Scientist: The target is a DUF2240 family protein from Thermoplasmata, or possibly one domain of it: MNELKTLVAFVFQRSGKEKMKEKDFYMLLSFELGWLTPGEGLKVIEKAIEENLMERENGELRPTFDHKSEEIPLGFTFNREMLGEMEGDLFTRICAKIVNDGGTGEKKVRGEIQRMAERLHVYPEVAALVVARKNNIDIGEFMDEAKRFVEES

The starting binder is a nanobody, numbered sequentially along its chain: QVQLVESGGGSAQPGGSLRLSCAVSGSGFIVVGLGWFRQAPGKQRELVARISSEGNTINYADSVKGRFTISRDNGWNTVYLQSNSLKPEDSAVYYCNVKVIDLELVRSVDYWGQGTQVTVSS

The predicted pose of the binder on its target:
């Protein structure tokens, strides 16, 4: 859920700086760490500003929260799949919630959703809701969007 | 909880037309199929037409192809059956069918209307 906040904290803790140039931020994520492309790093910056985790001032970024006290999990990494989750379509977000809240591996969850979609003859997005409910995962946040998805497909 | 309200039945002359409607309401489910079935006296209930959400596919019984048209509103809240070129053999009770994913029961469920009579006379 807060992987973006953790990422921002990680970057500033690693740098030891209270603010940094945008270029330094995305070049760190791309070339120094190898986690993202430079363009994906730019998307991270825009998302973090939209979510009020960073502010931009005169081409420089700074965190809006106490980044120094944020705990960084051992072995923390950030990849484009996590970026997709932040931007993610309905399917990706439901699948991620099942994985994160249910403690089940992504490959197993996707397989269950695929089998459910085939059995029930529904779009994978609807099958993902069924799988989430079978695992006692709260899907209330997805309901309005899921109805719109079915309406528009 | 699913509620179905059927309308549009009645009498027609051979070659005439009727439009059936079925409104779906309630919460806690996602509609994934809408359809019409019919049952004439002494016969088994049979499919007339159905729309499925996956692939947005439509299926008609052979006996009504080219004469009947199933449609729905954008919100999957109403299904229609435009019944043209009616024949006496189309006389039956027509039932609305709604297939949902019931998220409380965590399964697919079919719901049925009370039925509306269509009578085609000579």
């Amino acid at each position: 859920m807060n992987e973006l906040k953790t990422l921002v904290a990680f970057v500033f803790q690693r740098s030891g700086k209270e603010k940094m140039k945008e270029k330094d931020f995305y070049m760190l994520l791309s070339f120094e760490l190898g986690w993202l492309t430079p363009g994906e790093g730019l998307k991270v910056i825009e998302k973090a500003i939209e979510e009020n985790l960073m502010e931009r001032e005169n081409g420089e970024l700074r965190p809006t929260f106490d980044h120094k006290s944020e705990e960084i999990p051992l072995g923390f990494t950030f990849n484009r799949e996590m970026l997709g989750e932040m931007e993610g379509d309905l399917f990706t977000r439901i699948c991620a919630k099942i994985v994160n809240d249910g403690g089940t591996g992504e490959k197993k969850v996707r397989g269950e959703i695929q089998r459910m979609a085939e059995r029930l003859h529904v779009y994978p997005e609807v099958a993902a809701l069924v799988v989430a409910r079978k695992n006692n995962i709260d899907i209330g946040e997805f309901m309005d969007e899921a109805k719109r998805f079915v309406e528009e497909s | 909880q699913v509620q179905l309200v059927e309308s549009g039945g009645g009498s027609a002359q051979p070659g005439g037309s009727l439009r059936l409607s079925c409104a779906v309401s309630g919460s806690g489910f996602i509609v994934v199929g809408l359809g019409w079935f019919r049952q004439a006296p002494g016969k088994q209930r049979e499919l007339v037409a159905r729309i499925s959400s996956e692939g947005n596919t439509i299926n008609y019984a052979d006996s009504v192809k080219g004469r009947f048209t199933i449609s729905r509103d954008n919100g999957w809240n109403t299904v229609y059956l435009q019944s043209n070129s009616l024949k006496p053999e189309d006389s039956a009770v027509y039932y609305c069918n709604v297939k949902v994913i019931d998220l409380e029961l965590v399964r697919s469920v079919d719901y049925w209307g009370q039925g509306t009579q269509v009578t085609v006379s000579s």

What does the site look like?

Colleague: It combines a target loop, His121 to Tyr123, with a helical surface where Val126, Leu129, Val130 and Met143 lie near the charged Arg133 and Lys134. The binder's CDR2 meets the loop, while CDR1 and CDR3 reach the helices. All structures and binding effects here are computed, and however plausible, none is measured.

Scientist: What does L103R do in CDR3?

Colleague: It is predicted to diminish binding. The binder's Leu103 packs against the target's Ile139 and Met143, and its backbone hydrogen-bonds to Arg133. Arginine yields no reliable pose, perhaps because it brings charge to a greasy patch beside another arginine.

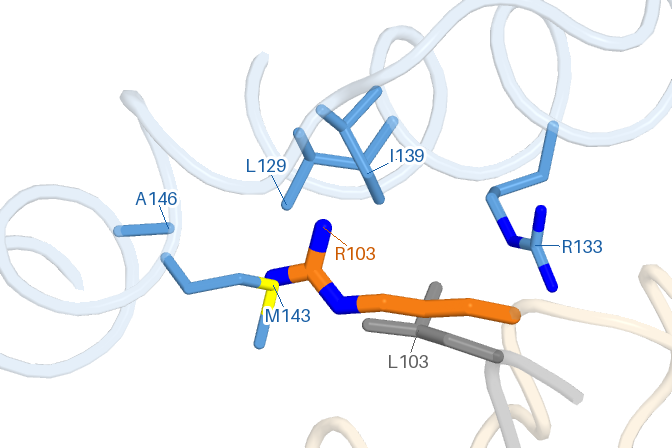
L103R laid onto the earlier pose near Arg133, Ile139 and Met143, with the old side chain gray, the new one orange and target residues blue. Here and below, any dashes link polar atoms that lie close in one sampled model; the text follows the consensus of the predictions, so the two can differ.

Scientist: And L103F?

Colleague: Predicted binding is much stronger, making this variant the running best. Phe103 keeps leucine's contacts and adds packing against the target's Leu129, Val130 and Arg133, while the binder's Ile30 gains Ala146. The broad ring probably fills this hydrophobic patch more completely.

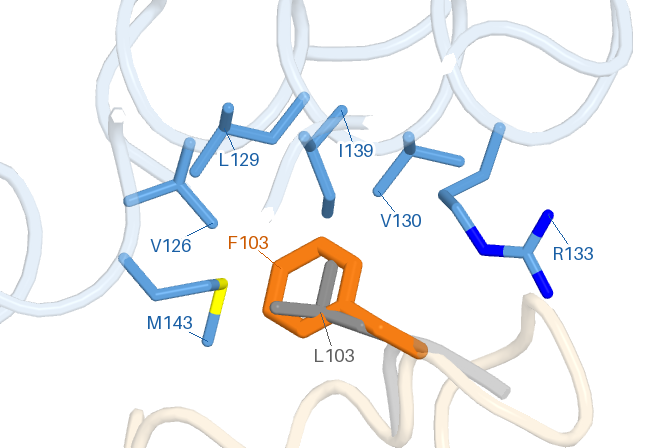
L103F, with the old binder laid onto the new pose, among the target's Leu129, Val130, Arg133, Ile139 and Met143.

Scientist: How does I30H fare in CDR1?

Colleague: It is far inferior by the score. Ile30 rests on the target's Met143, Ala146 and Val150, and with histidine the complex cannot be placed with confidence. A polar ring seems a poor match for those nonpolar neighbors.

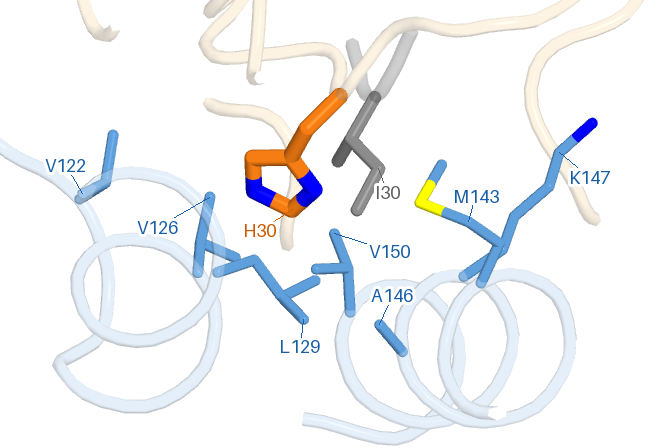
I30H laid onto the earlier pose near the target's Met143, Ala146 and Val150.

Scientist: What about E54N in CDR2?

Colleague: That variant underperforms in silico. Glu54 forms a salt bridge with the target's Lys23 and lies along His121, Val122 and Tyr123. The shorter, neutral asparagine keeps only His121 and Val122. Elsewhere, the binder's Asn56 loses its hydrogen bond to Ser153, and Val106 loses Arg133. Reduced reach may contribute, as may the missing charge.

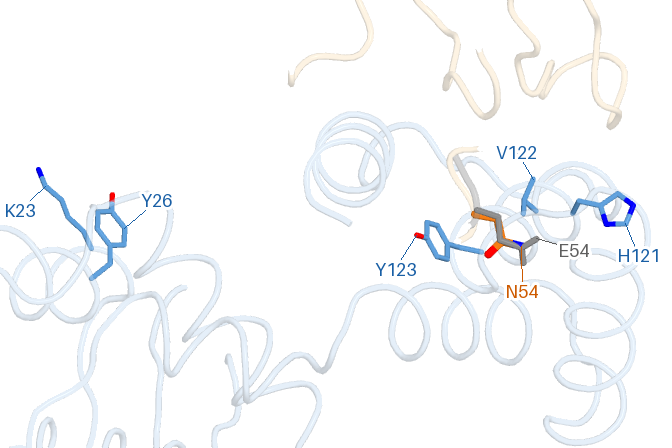
E54N beside the target's Lys23, His121, Val122 and Tyr123.

Scientist: What happens with S108Y?

Colleague: It is strongly disfavored by the calculation. Ser108 in CDR3 only grazes the target's Leu120, and the tyrosine variant has no dependable pose. There may be too little room for a ring, though so faint a contact offers little evidence.

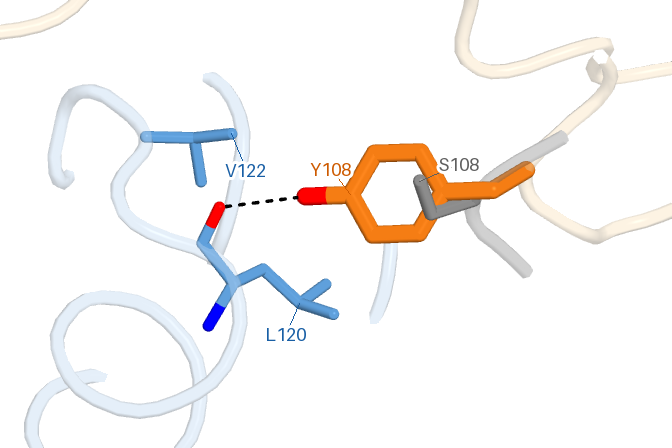
S108Y near the target's Leu120 and Val122.

Scientist: And S52E together with E54K, both in CDR2?

Colleague: The pair is predicted to boost binding and joins the running best. Ser52 has no lasting target contact, whereas Glu52 hydrogen-bonds to His121. Lys54 gives up the Lys23 salt bridge but still lies along His121, Val122 and Tyr123, so that bridge is dispensable here.

In CDR3, Glu104 gains a salt bridge with the target's Arg133, and Val106 gains Val130. Val106's packing on Arg133 and Phe103's backbone bond to it disappear. With both edits made at once, neither can take the credit alone.

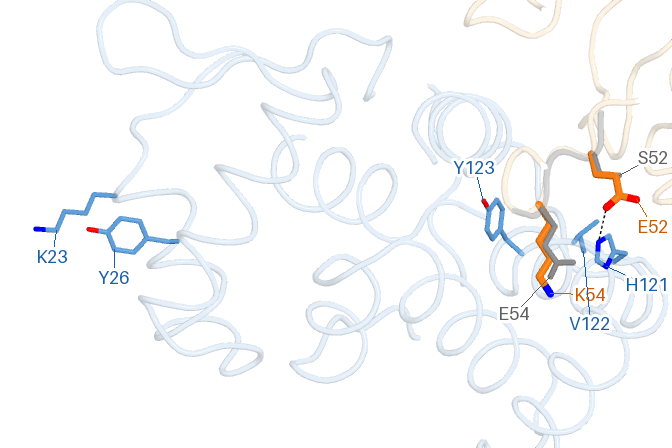
S52E and E54K near the target's Lys23, His121, Val122 and Tyr123.

Scientist: What does F103L do in this background?

Colleague: Predicted binding is weaker than for the running best. Leucine retains the target's Leu129, Arg133, Ile139 and Met143 but loses Val130. The backbone bond to Arg133 returns, and the binder's Ile101 and Val106 pick up Val126 and Arg133, respectively. Those gains apparently don't replace the ring's wider coverage.

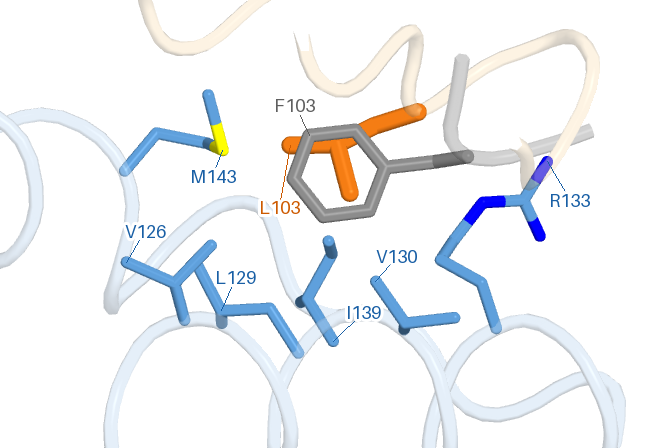
F103L among the target's Leu129, Val130, Arg133, Ile139 and Met143.

Scientist: How about N56R in CDR2?

Colleague: It is inferior by the score. Asn56 hydrogen-bonds to the backbone of Ser153, the target's last residue. Arginine bonds to the backbones of Glu151, Glu152 and Ser153 and packs against Ser153, while the binder's Ile101 gains Val126. These added contacts don't explain the outcome, though pinning a flexible side chain to a chain end could be costly.

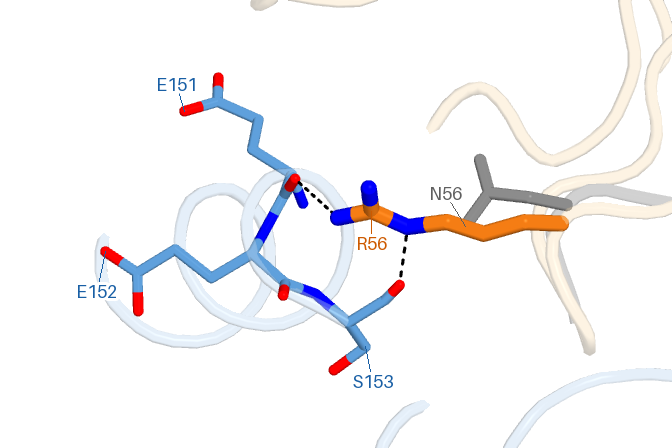
N56R beside the target's Glu151, Glu152 and Ser153.

Scientist: What comes of S27T in CDR1?

Colleague: Predicted binding is essentially unchanged, and the running best keeps Ser27. Neither serine nor threonine touches the target consistently, so the extra methyl group presumably has little to act on.

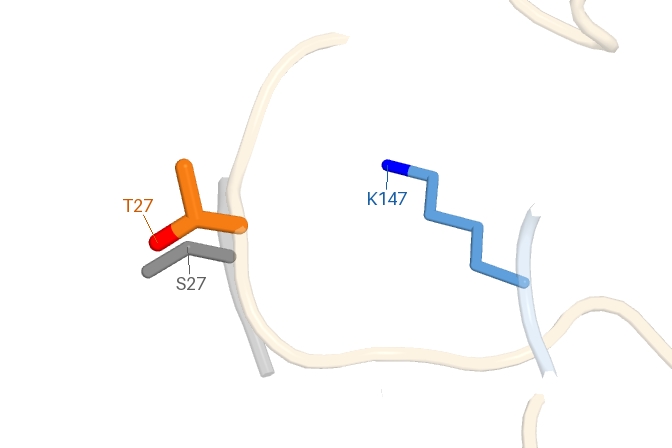
S27T with the target's Lys147.

Scientist: And I30D?

Colleague: It underperforms badly in silico. In the running best, Ile30 packs against the target's Val126, Met143, Ala146 and Lys147, while aspartate holds none of them. The binder's neighboring Phe29 takes up Leu129, Met143 and Ala146, but Phe103 loses Met143 and Val106 loses Lys134. Together with histidine, this suggests that position 30 needs a nonpolar side chain.

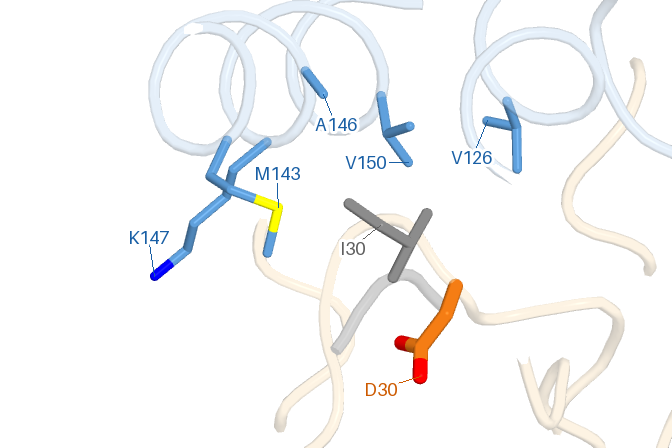
I30D near the target's Val126, Met143, Ala146 and Lys147.

Scientist: What is the effect of I101F in CDR3?

Colleague: It is predicted to diminish binding sharply. Ile101 sits against the target's Leu120, and no trustworthy pose emerges with phenylalanine. Both are hydrophobic, so the ring's size or shape is the likelier problem.

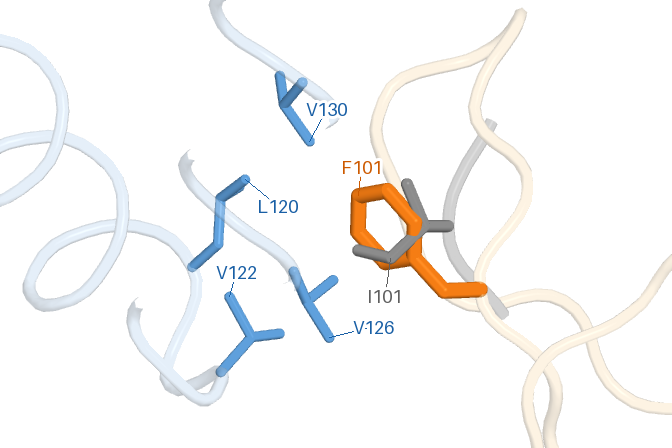
I101F near the target's Leu120, Val122, Val126 and Val130.

Scientist: How does V31N compare?

Colleague: The calculation disfavors it. Valine and asparagine at this CDR1 position both just brush the target's Val150, so contacts don't account for the difference. Valine might help shape the loop that presents Ile30.

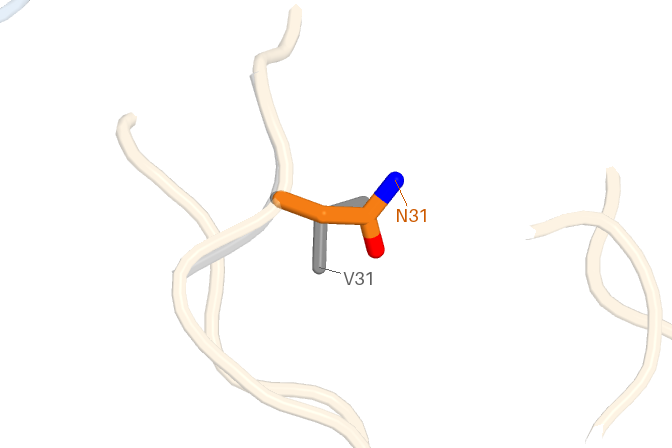
V31N, with no target residue close enough to be drawn.

Scientist: What about V106T in CDR3?

Colleague: It outperforms the running best in silico and is carried forward. Val106 packs against the target's Met116, Val130 and Lys134, with a backbone hydrogen bond to Arg119. Thr106 keeps Val130 and Lys134, adds Arg133, and lets go of Met116 and Arg119. Threonine has valine's branched shape with a hydroxyl replacing one methyl, which may suit these charged neighbors, although no new hydrogen bond appears.

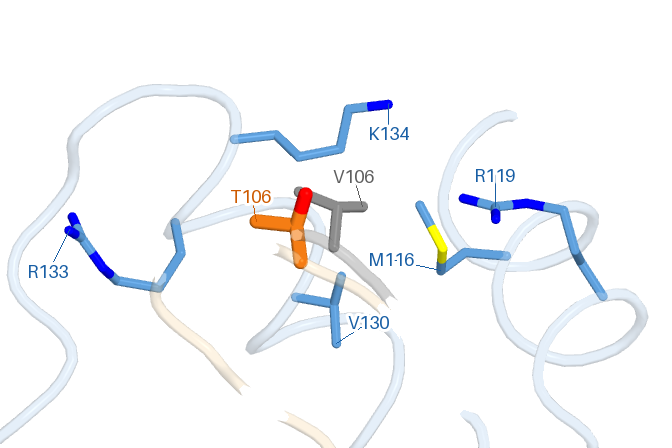
V106T among the target's Met116, Arg119, Val130, Arg133 and Lys134.

Scientist: And F103S?

Colleague: Predicted binding is far weaker. Phe103 spans the target's Leu129, Val130, Arg133, Ile139 and Met143, whereas serine makes no persistent contact. It is probably too small and polar to cover that patch.

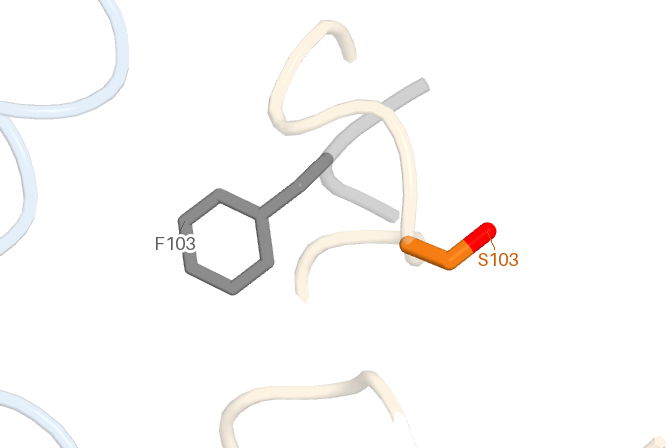
F103S, with the old binder laid onto the new pose and no target residue close enough to be drawn.

Scientist: What does R107L do?

Colleague: It is disfavored by the calculation. Arginine and leucine at this CDR3 position each make only glancing contact with the target's Leu120, which leaves the result unexplained. The added hydrophobicity brings no new packing there.

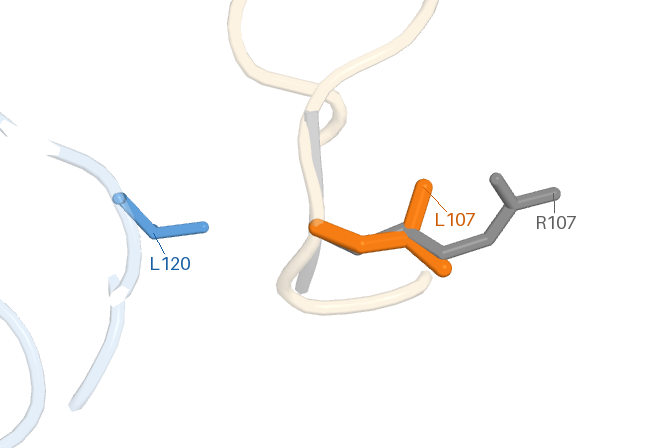
R107L near the target's Leu120.

Scientist: Which design is best overall?

Colleague: The one carrying S52E, E54K, L103F and V106T. It is far superior to the start by the score, and its interface is predicted with confidence: QVQLVESGGGSAQPGGSLRLSCAVSGSGFIVVGLGWFRQAPGKQRELVARIESKGNTINYADSVKGRFTISRDNGWNTVYLQSNSLKPEDSAVYYCNVKVIDFELTRSVDYWGQGTQVTVSS

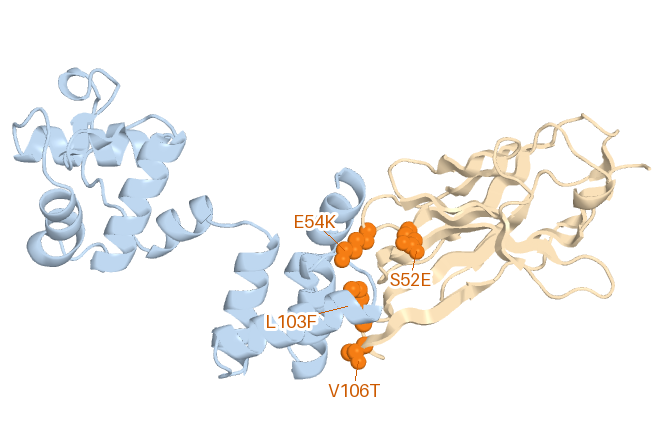
The whole final complex, with the target pale blue, the binder pale orange and side chains that differ from the start as orange spheres.

Scientist: So what does this target want from a binder?

Colleague: The predictions favor well-fitted hydrophobic side chains on the helices. Phenylalanine is the best of those tried at binder position 103, covering the target's Leu129, Val130, Arg133, Ile139 and Met143. Isoleucine suits position 30, against Val126, Met143 and Ala146, and position 101, against Leu120 and Val122. Beside Arg133 and Lys134, position 106 does better with threonine than valine.

At the target's loop, they favor the binder's Glu52 and Lys54 as a pair, one bonding to His121 and the other lying along His121 to Tyr123. The binder's Gly55 adds a backbone hydrogen bond to Tyr123, and Asn56 bonds to the backbone of Ser153.

They argue against polar or charged side chains at 30 and 103, aromatic rings at 101 and 108, asparagine at 31 or 54, and leucine at 107. Arginine at 56 is also disfavored, a reminder that extra hydrogen bonds need not mean stronger predicted binding.